# A nanobody against Clostridium collagenovorans PqqD

The starting design is a nanobody modelled against strands and loops of coenzyme PQQ synthesis protein D (PqqD). All structures and binding effects here are computed predictions, not experimental findings.

Target sequence: MIQDVIWETKGLIKKIEVINMEIKLNKNIVYRYESKLFGGKTFIFNINDQKILLSDILAFDILRLIENEARSVEEIICTMNEKYKRDISDKIRVFISKMCSNQILIQN

Starting nanobody: QVQLVESGGGLVQPGGRLRLSCAASGFTSRIYIMQWYRQSPGTERELVAAILTSDGSTDYGDSVKGRFTISRDNAKTTVYLEMNSLKPEDTATYYCSAFTARADYWGRGTQVTVSS

Predicted starting complex, target first:
């Protein structure tokens, strides 16, 4: 089974800047959720460099939230915490940091 | 112009072996996942096996785990399904599928019949 992408905060963006930063989906990113592959994964493709990342259903929900409109990190956190009915802020921050590192998400 | 061509199906006794092949040609986009699905009459298609082209990671349907092996020949863009310890319930049409960033592609299928 493909292991989940390692979620790690990498440090060019301070917490305060990340919270206030507007994030959008980079061009040439395609994503889809496949419920029947590898225990249910979101596949994220960067067609410029032909890399693929695998993540979970939270990734799909976040990417869908921002695919047509940039949003602040604060808005993403508030929306996802409400959707999931619990505080998953740290998981979202790690996800955003990782996606920015991989040029899947970019600052608006 | 895009083609997926399955071969290697046939009639086999329970406990037997078969190797299916799927040759991909005509693709202008990178193939990220090659897969085998199967379908018996009156049922939905079910995942049999999948392989990521990036690192060779594999996944299998629960009913075939330990008996079937997916593998890939990078030089020819060919994927294989080695089927061991075949059972009557493995009887189905087996379909090759290729997953690109833009679309899923399907072959026409090859019949496997396991008959006691």
């Amino acid at each position: 089974m493909i292991q989940d992408v390692i979620w790690e905060t990498k440090g060019l963006i301070k917490k305060i800047e990340v919270i206030n930063m507007e994030i959008k989906l980079n061009k040439n990113i395609v994503y889809r959720y496949e419920s029947k592959l590898f225990g249910g994964k979101t596949f994220i493709f960067n067609i410029n460099d032909q890399k693929i990342l695998l993540s979970d259903i939270l990734a799909f929900d976040i990417l869908r939230l921002i695919e047509n409109e940039a949003r602040s990190v604060e808005e993403i956190i508030c929306t996802m915490n409400e959707k999931y009915k619990r505080d998953i802020s740290d998981k979202i921050r790690v996800f955003i940091s990782k996606m920015c590192s991989n040029q899947i998400l970019i600052q608006n | 112009q895009v083609q997926l061509v399955e071969s290697g199906g046939g009639l086999v006794q329970p406990g037997g072996r078969l190797r299916l092949s799927c040759a991909a040609s005509g693709f202008t986009s990178r193939i990220y996942i090659m897969q085998w699905y199967r379908q018996s009459p009156g049922t939905e298609r079910e995942l049999v096996a999948a392989i990521l082209t990036s690192d060779g990671s594999t996944d299998y349907g629960d009913s075939v785990k330990g008996r079937f092996t997916i593998s890939r020949d990078n030089a020819k863009t060919t994927v294989y399904l080695e089927m061991n310890s075949l059972k009557p319930e493995d009887t189905a049409t087996y379909y090759c599928s290729a997953f690109t960033a833009r679309a899923d592609y399907w072959g026409r299928g090859t019949q496997v019949t396991v008959s006691s």

Numbering runs sequentially along each chain, without an antibody scheme. In CDR1, Arg30 hydrogen-bonds to the backbone of target Gln50, Tyr32 rests on target Phe45 and Ile52, and Ile33 meets target Phe43. Framework Leu47 touches target Leu37. In CDR2, Leu52 covers target Phe38, Phe43 and Leu54, while Asp59 hydrogen-bonds to the Phe38 backbone. In CDR3, Phe99 lies against target Arg32, which forms a salt bridge with the binder's Asp104.

Substitutions are always in the binder, and each variant is made from and compared with the baseline, the best design so far.

## CDR1 and its neighbours

Q: What do Tyr32His and Ile33Arg do in CDR1?

A: They are predicted to weaken binding greatly. The contacts with target Phe45, Ile52 and Phe43 give way to an unreliable pose. More polar side chains probably suit this hydrophobic surface poorly.

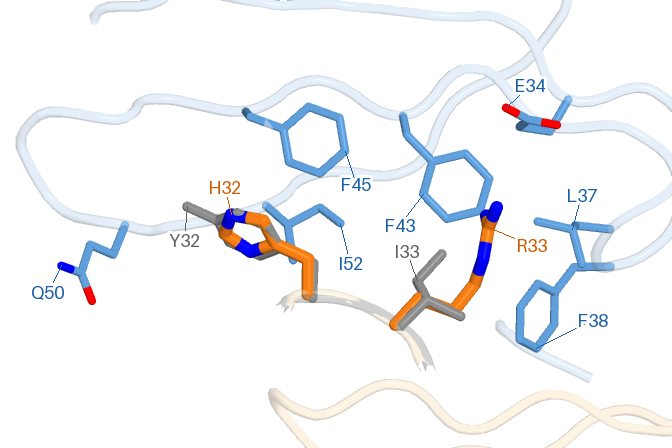
Tyr32His and Ile33Arg, laid onto the earlier pose near target Phe43, Phe45 and Ile52, with old side chains gray, new ones orange and target residues blue. Each close-up shows one of several predicted models, with close polar atoms joined by dashes; the text counts only contacts that most of the models share.

Q: How does Ile33Leu fare with Ser54Gln in CDR2?

A: This variant is expected to be a stronger binder and becomes the baseline. Position 33 moves from target Phe43 to Leu37, staying on hydrophobic ground. Gln54 grazes target Ile52, as serine did, and also Leu54. Either substitution could be responsible.

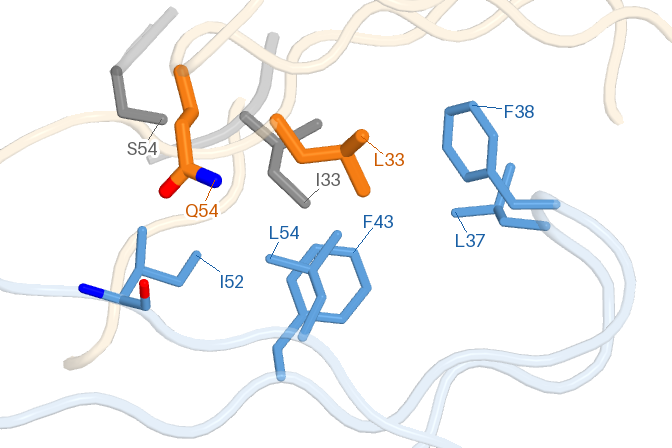
Ile33Leu and Ser54Gln with target Leu37, Phe43, Ile52 and Leu54.

Q: What follows from Arg30His with Thr100Ala in CDR3?

A: The pair is predicted to stabilize the complex and is carried forward. His30 still touches target Gln50 but loses arginine's hydrogen bond and its contact with target Ile52. Ala100 gives up a faint touch on target Arg32. The pose shifts, and the binder's Tyr32 gains target Gln50 and a hydrogen bond to the Asn46 backbone, which may outweigh the losses.

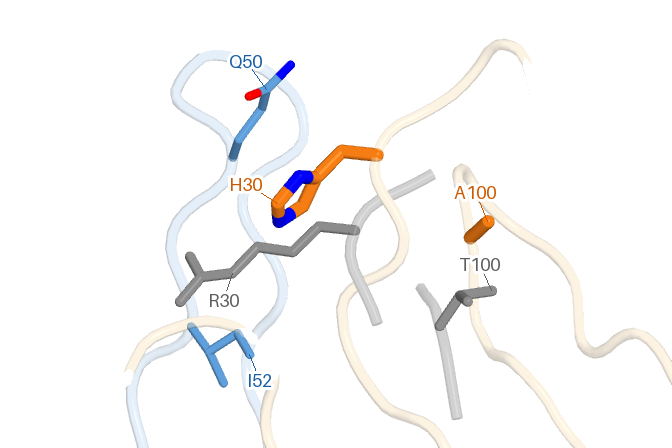
Arg30His and Thr100Ala with target Gln50 and Ile52.

## The aromatic patch around target Phe38 and Phe45

Q: What happens with Asp59Val and Phe99Asn?

A: A much weaker binder is expected. Val59 still touches target Phe38 but cannot hydrogen-bond to its backbone. Small, polar Asn99 loses the ring's contacts with target Arg32 and Phe45, and the pose shifts.

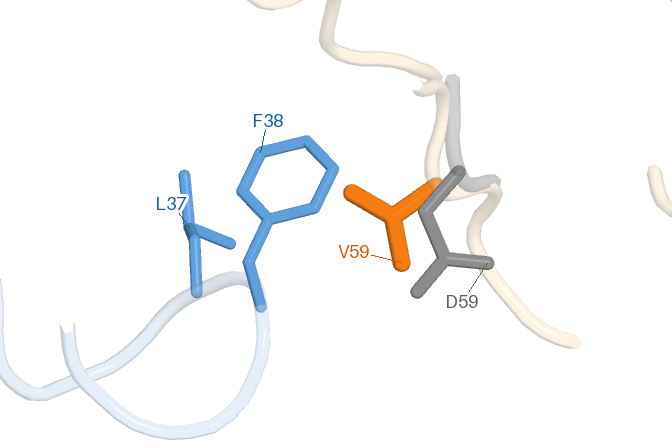
Asp59Val near target Leu37 and Phe38, with the old binder laid onto the new pose.

Q: And with Tyr32His plus Phe99Ile?

A: These are predicted to destabilize the complex severely. No dependable pose emerges. Both original rings lay against target Phe45, so shrinking them together may leave it poorly covered.

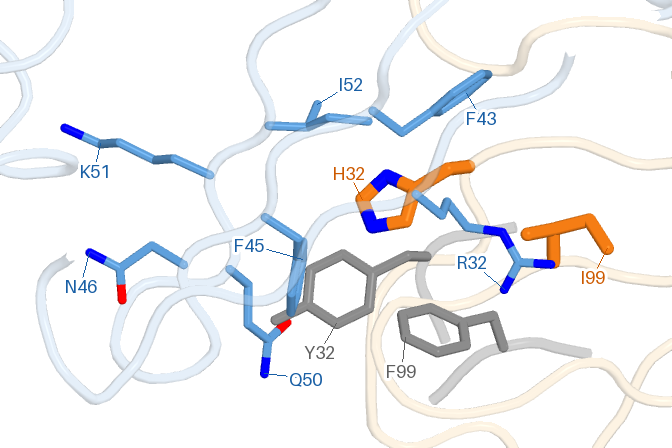
Tyr32His and Phe99Ile with target Arg32, Phe45 and Ile52.

Q: What if Tyr32His comes with Leu52Arg?

A: This too is predicted to weaken binding sharply, leaving the pose uncertain. Arginine brings charge where leucine covered target Phe38, Ile52 and Leu54. His32 is shared by every unresolved pose so far, which casts suspicion on it, though it is never tested alone.

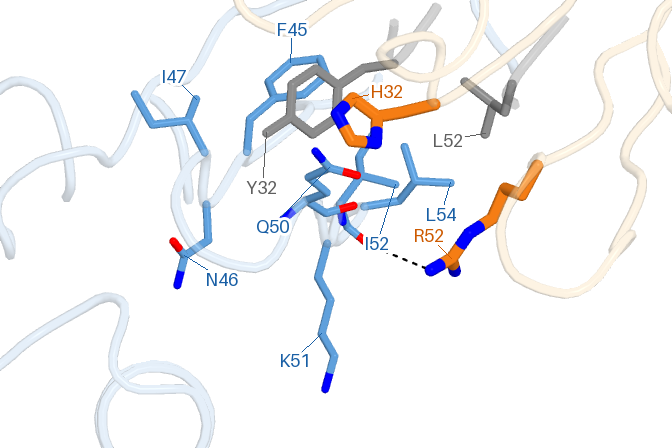
Tyr32His and Leu52Arg with target Phe45, Ile52 and Leu54.

Q: How do Ser57Leu in CDR2 and Phe99Met perform?

A: They are predicted to strengthen binding greatly, and both join the baseline. Leu57 offers target Phe38 more hydrophobic surface than serine did. Met99 keeps target Arg32 and Phe45 and adds Glu34 and Phe43, perhaps because a flexible chain fits where a rigid ring cannot. The binder's Leu33 gains target Leu37 and Phe38, while its Tyr32 trades the Asn46 hydrogen bond for contact with target Lys51.

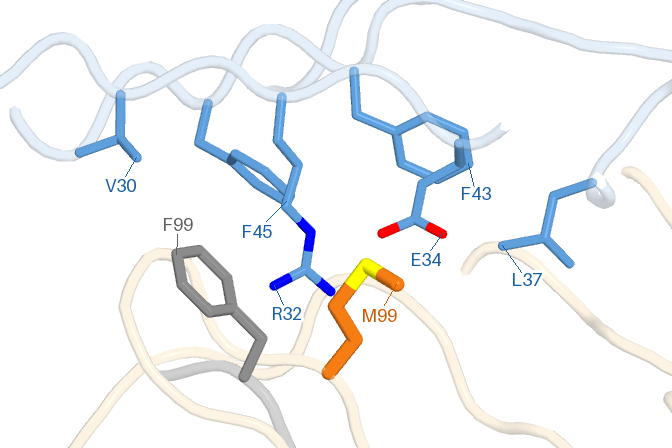
Phe99Met with target Arg32, Glu34, Phe43 and Phe45.

## Polar contacts with the target's strands and loop

Q: What is the effect of His30Gly and Met99Arg?

A: They are predicted to destabilize the complex markedly. Gly30 lets go of target Gln50. Arg99 forms a salt bridge with target Glu34, but sits near the like charge of target Arg32 and loses Phe43 and Phe45. The new bridge apparently cannot cover these costs.

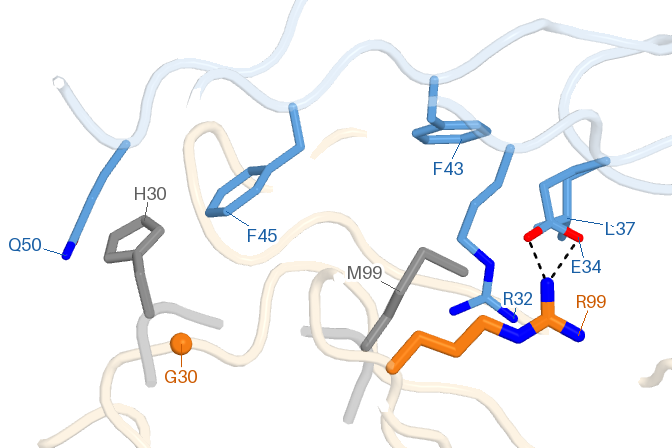
Met99Arg and His30Gly with target Arg32, Glu34, Phe45 and Gln50.

Q: Where do Gln54Leu and Asp104Trp lead?

A: The variant is expected to be a far weaker binder and cannot be placed reliably. In the baseline, Gln54 hydrogen-bonds to the backbone of target Ile52, and Asp104 pairs with target Arg32. Neither replacement can reproduce its predecessor's polar link.

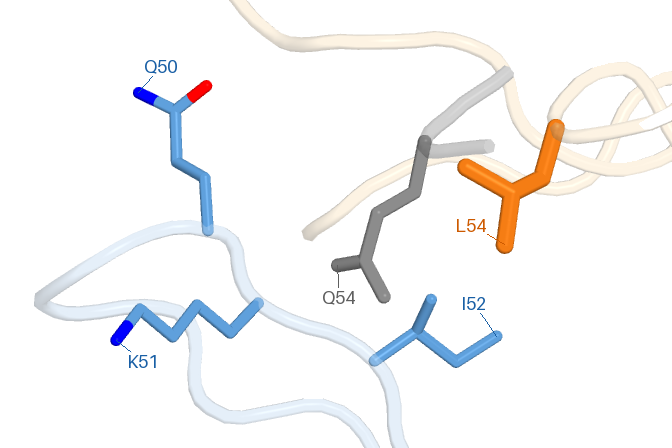
Gln54Leu with target Gln50, Lys51 and Ile52.

Q: What do Leu57Pro and Asp59Phe bring?

A: They are predicted to weaken binding substantially. Pro57 leaves target Phe38 and may distort CDR2. Phe59 touches target Phe38 and Leu54 but forfeits the backbone hydrogen bond. A new salt bridge from the binder's Glu44 to target Lys36 does not rescue the variant.

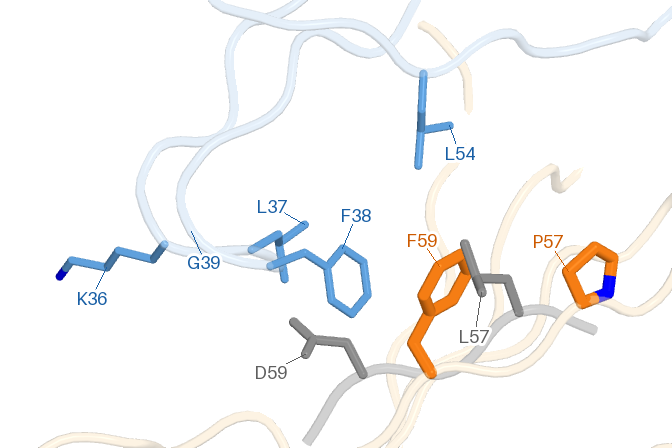
Asp59Phe and Leu57Pro with target Lys36, Phe38 and Leu54.

Q: How about Leu52Pro with Ala100Tyr?

A: This pair is predicted to destabilize the complex heavily. Leucine's spread across target Phe38, Ile52 and Leu54 shrinks to a light touch on Phe38 and Phe43. Tyr100 finds no lasting partner, whereas alanine brushed target Phe45.

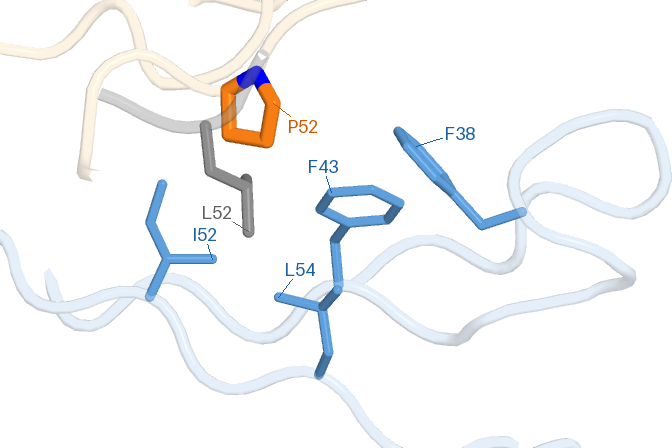
Leu52Pro with target Phe38, Phe43, Ile52 and Leu54.

Q: What comes of His30Gly with Gln54Ser?

A: The result is expected to be a much weaker binder. Gly30 only skims target Gln50, and Ser54 loses the hydrogen bond to target Ile52, keeping a faint contact. Serine is polar too, so glutamine's reach may matter.

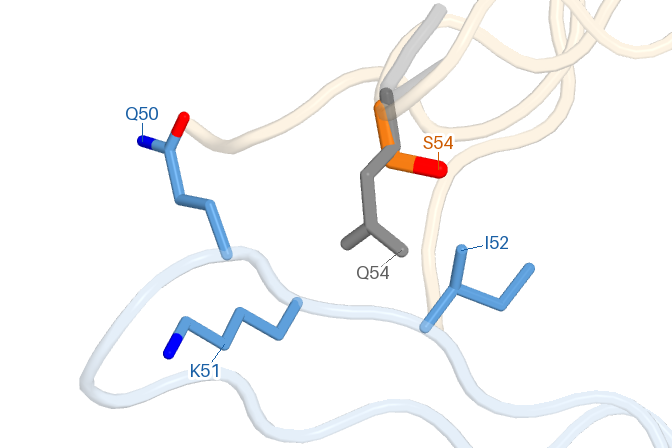
Gln54Ser with target Gln50, Lys51 and Ile52.

## Side-chain shape on the hydrophobic face

Q: How do Tyr32Val and Leu57Met compare with the baseline?

A: They are predicted to weaken binding. Val32 keeps target Phe45 and Ile52 and adds Phe43, but no longer reaches Gln50 or Lys51. Met57 preserves the contact with target Phe38. The binder's Met99 also loses target Phe43 and Phe45, suggesting that tyrosine helps position its neighbours.

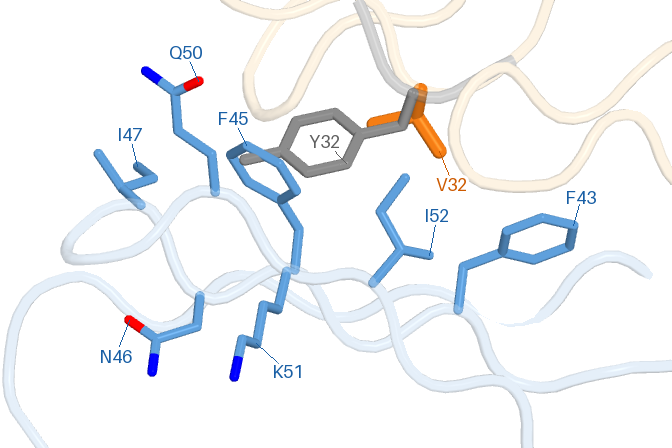
Tyr32Val with target Phe43, Phe45, Gln50 and Ile52.

Q: What do Leu52Ile and Ala101Leu, in CDR2 and CDR3, change?

A: They are predicted to destabilize the complex greatly. The binder's Ile52 keeps target Phe38 but exchanges target Ile52 and Leu54 for Phe43. Leu101 retains target Phe45 and Ile47 but loses alanine's contact with Val30. Shape seems to count even among hydrophobic residues.

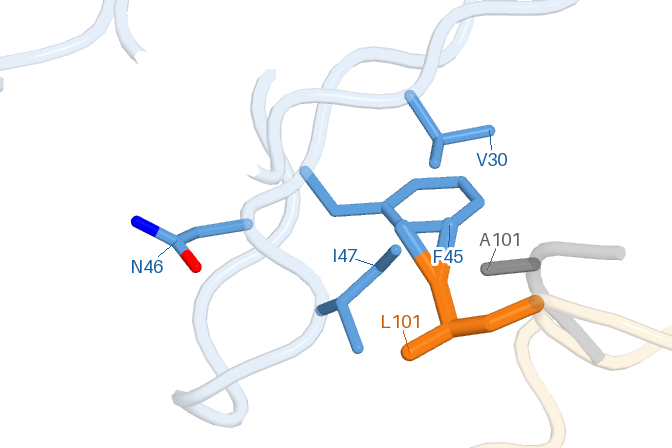
Ala101Leu with target Val30, Phe45 and Ile47.

Q: What about Ala101Tyr and Arg102Ser?

A: A far weaker binder is expected. Tyr101 touches target Val30, Phe45 and Ile47 just as alanine did, while Ser102 loses arginine's contact with Val30. The binder's His30 and Tyr32 both leave target Gln50, so bulk at 101 may be displacing CDR1.

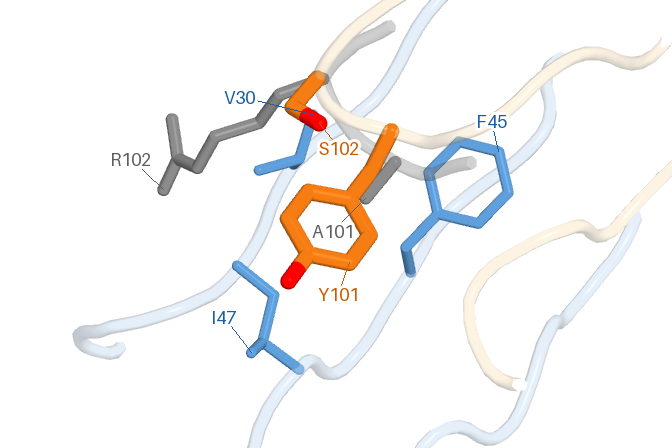
Ala101Tyr and Arg102Ser with target Val30, Phe45 and Ile47.

Q: How does the complex respond to Asp59Leu and Met99Gln?

A: The pair is predicted to weaken binding drastically. Leu59 touches target Leu37 and Phe38 without aspartate's hydrogen bond. Gln99, similar to methionine in length but polar, only brushes target Arg32 and Glu34 and leaves Phe43 and Phe45. The pose also shifts.

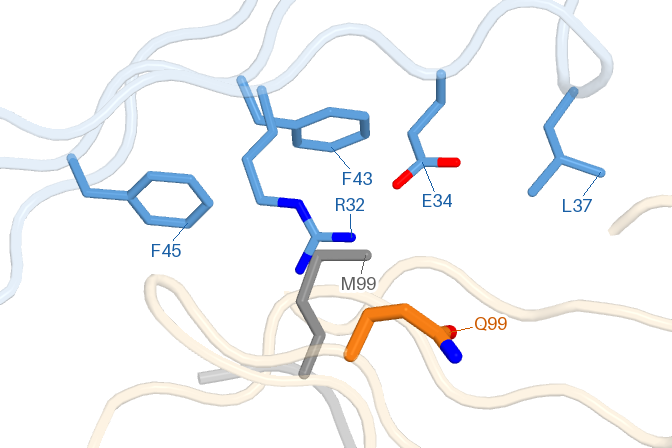
Met99Gln with target Arg32, Glu34, Phe43 and Phe45.

Q: What results from Tyr32Val with Leu33Val?

A: This variant is expected to be a much weaker binder. Val32 again misses target Gln50 and Lys51, and Val33 swaps target Leu37 and Phe38 for Phe43. The predicted loss exceeds that of Tyr32Val with Leu57Met, hinting that leucine's length at 33 matters.

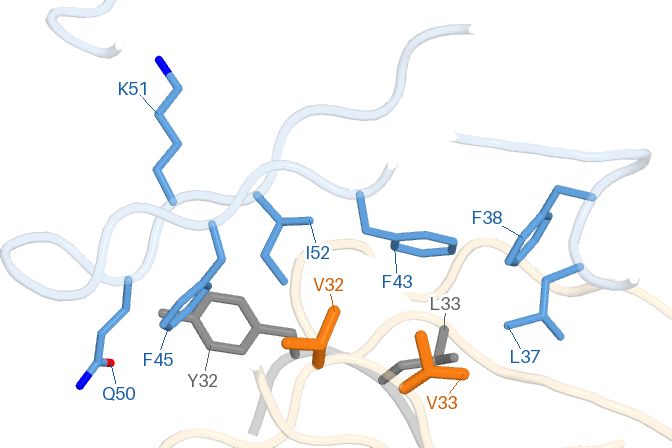
Tyr32Val and Leu33Val with target Leu37, Phe38, Phe43 and Gln50.

## The whole interface

The best design carries Arg30His, Ile33Leu, Ser54Gln, Ser57Leu, Phe99Met and Thr100Ala. It is expected to be a far stronger binder than the start, and its interface is modelled with confidence.

Final sequence: QVQLVESGGGLVQPGGRLRLSCAASGFTSHIYLMQWYRQSPGTERELVAAILTQDGLTDYGDSVKGRFTISRDNAKTTVYLEMNSLKPEDTATYYCSAMAARADYWGRGTQVTVSS

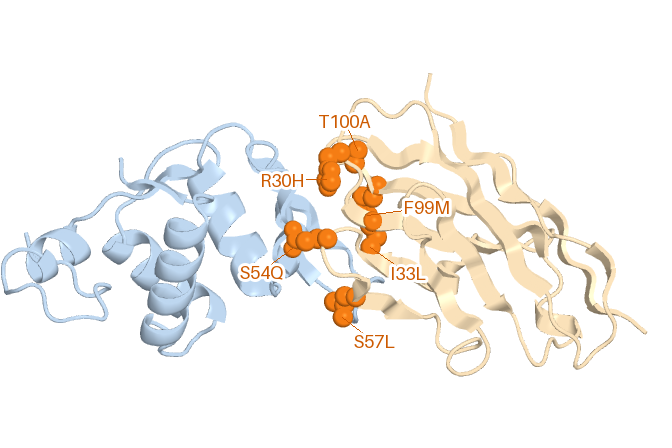
The final complex, with the target pale blue, the binder pale orange and side chains that differ from the start as orange spheres.

Because substitutions come in pairs, preferences at single positions are inferences. The predictions favor hydrophobic cover of target Leu37, Phe38, Ile52 and Leu54 by leucines at binder positions 33, 47, 52 and 57. Around target Phe45, they favor a long aromatic at binder position 32, a flexible nonpolar methionine at 99 and a small alanine at 101.

They also favor keeping the polar links: binder Gln54 to the target's Ile52 backbone, Asp59 to its Phe38 backbone and Asp104 to its Arg32. At the edges, binder His30 and Arg102 supply contacts with target Gln50 and Val30.

The predictions argue against histidine or valine at binder position 32, polar or charged residues at 99, bulk at 101, glycine at 30, proline at 52 or 57, and trading a polar link for extra hydrophobic surface.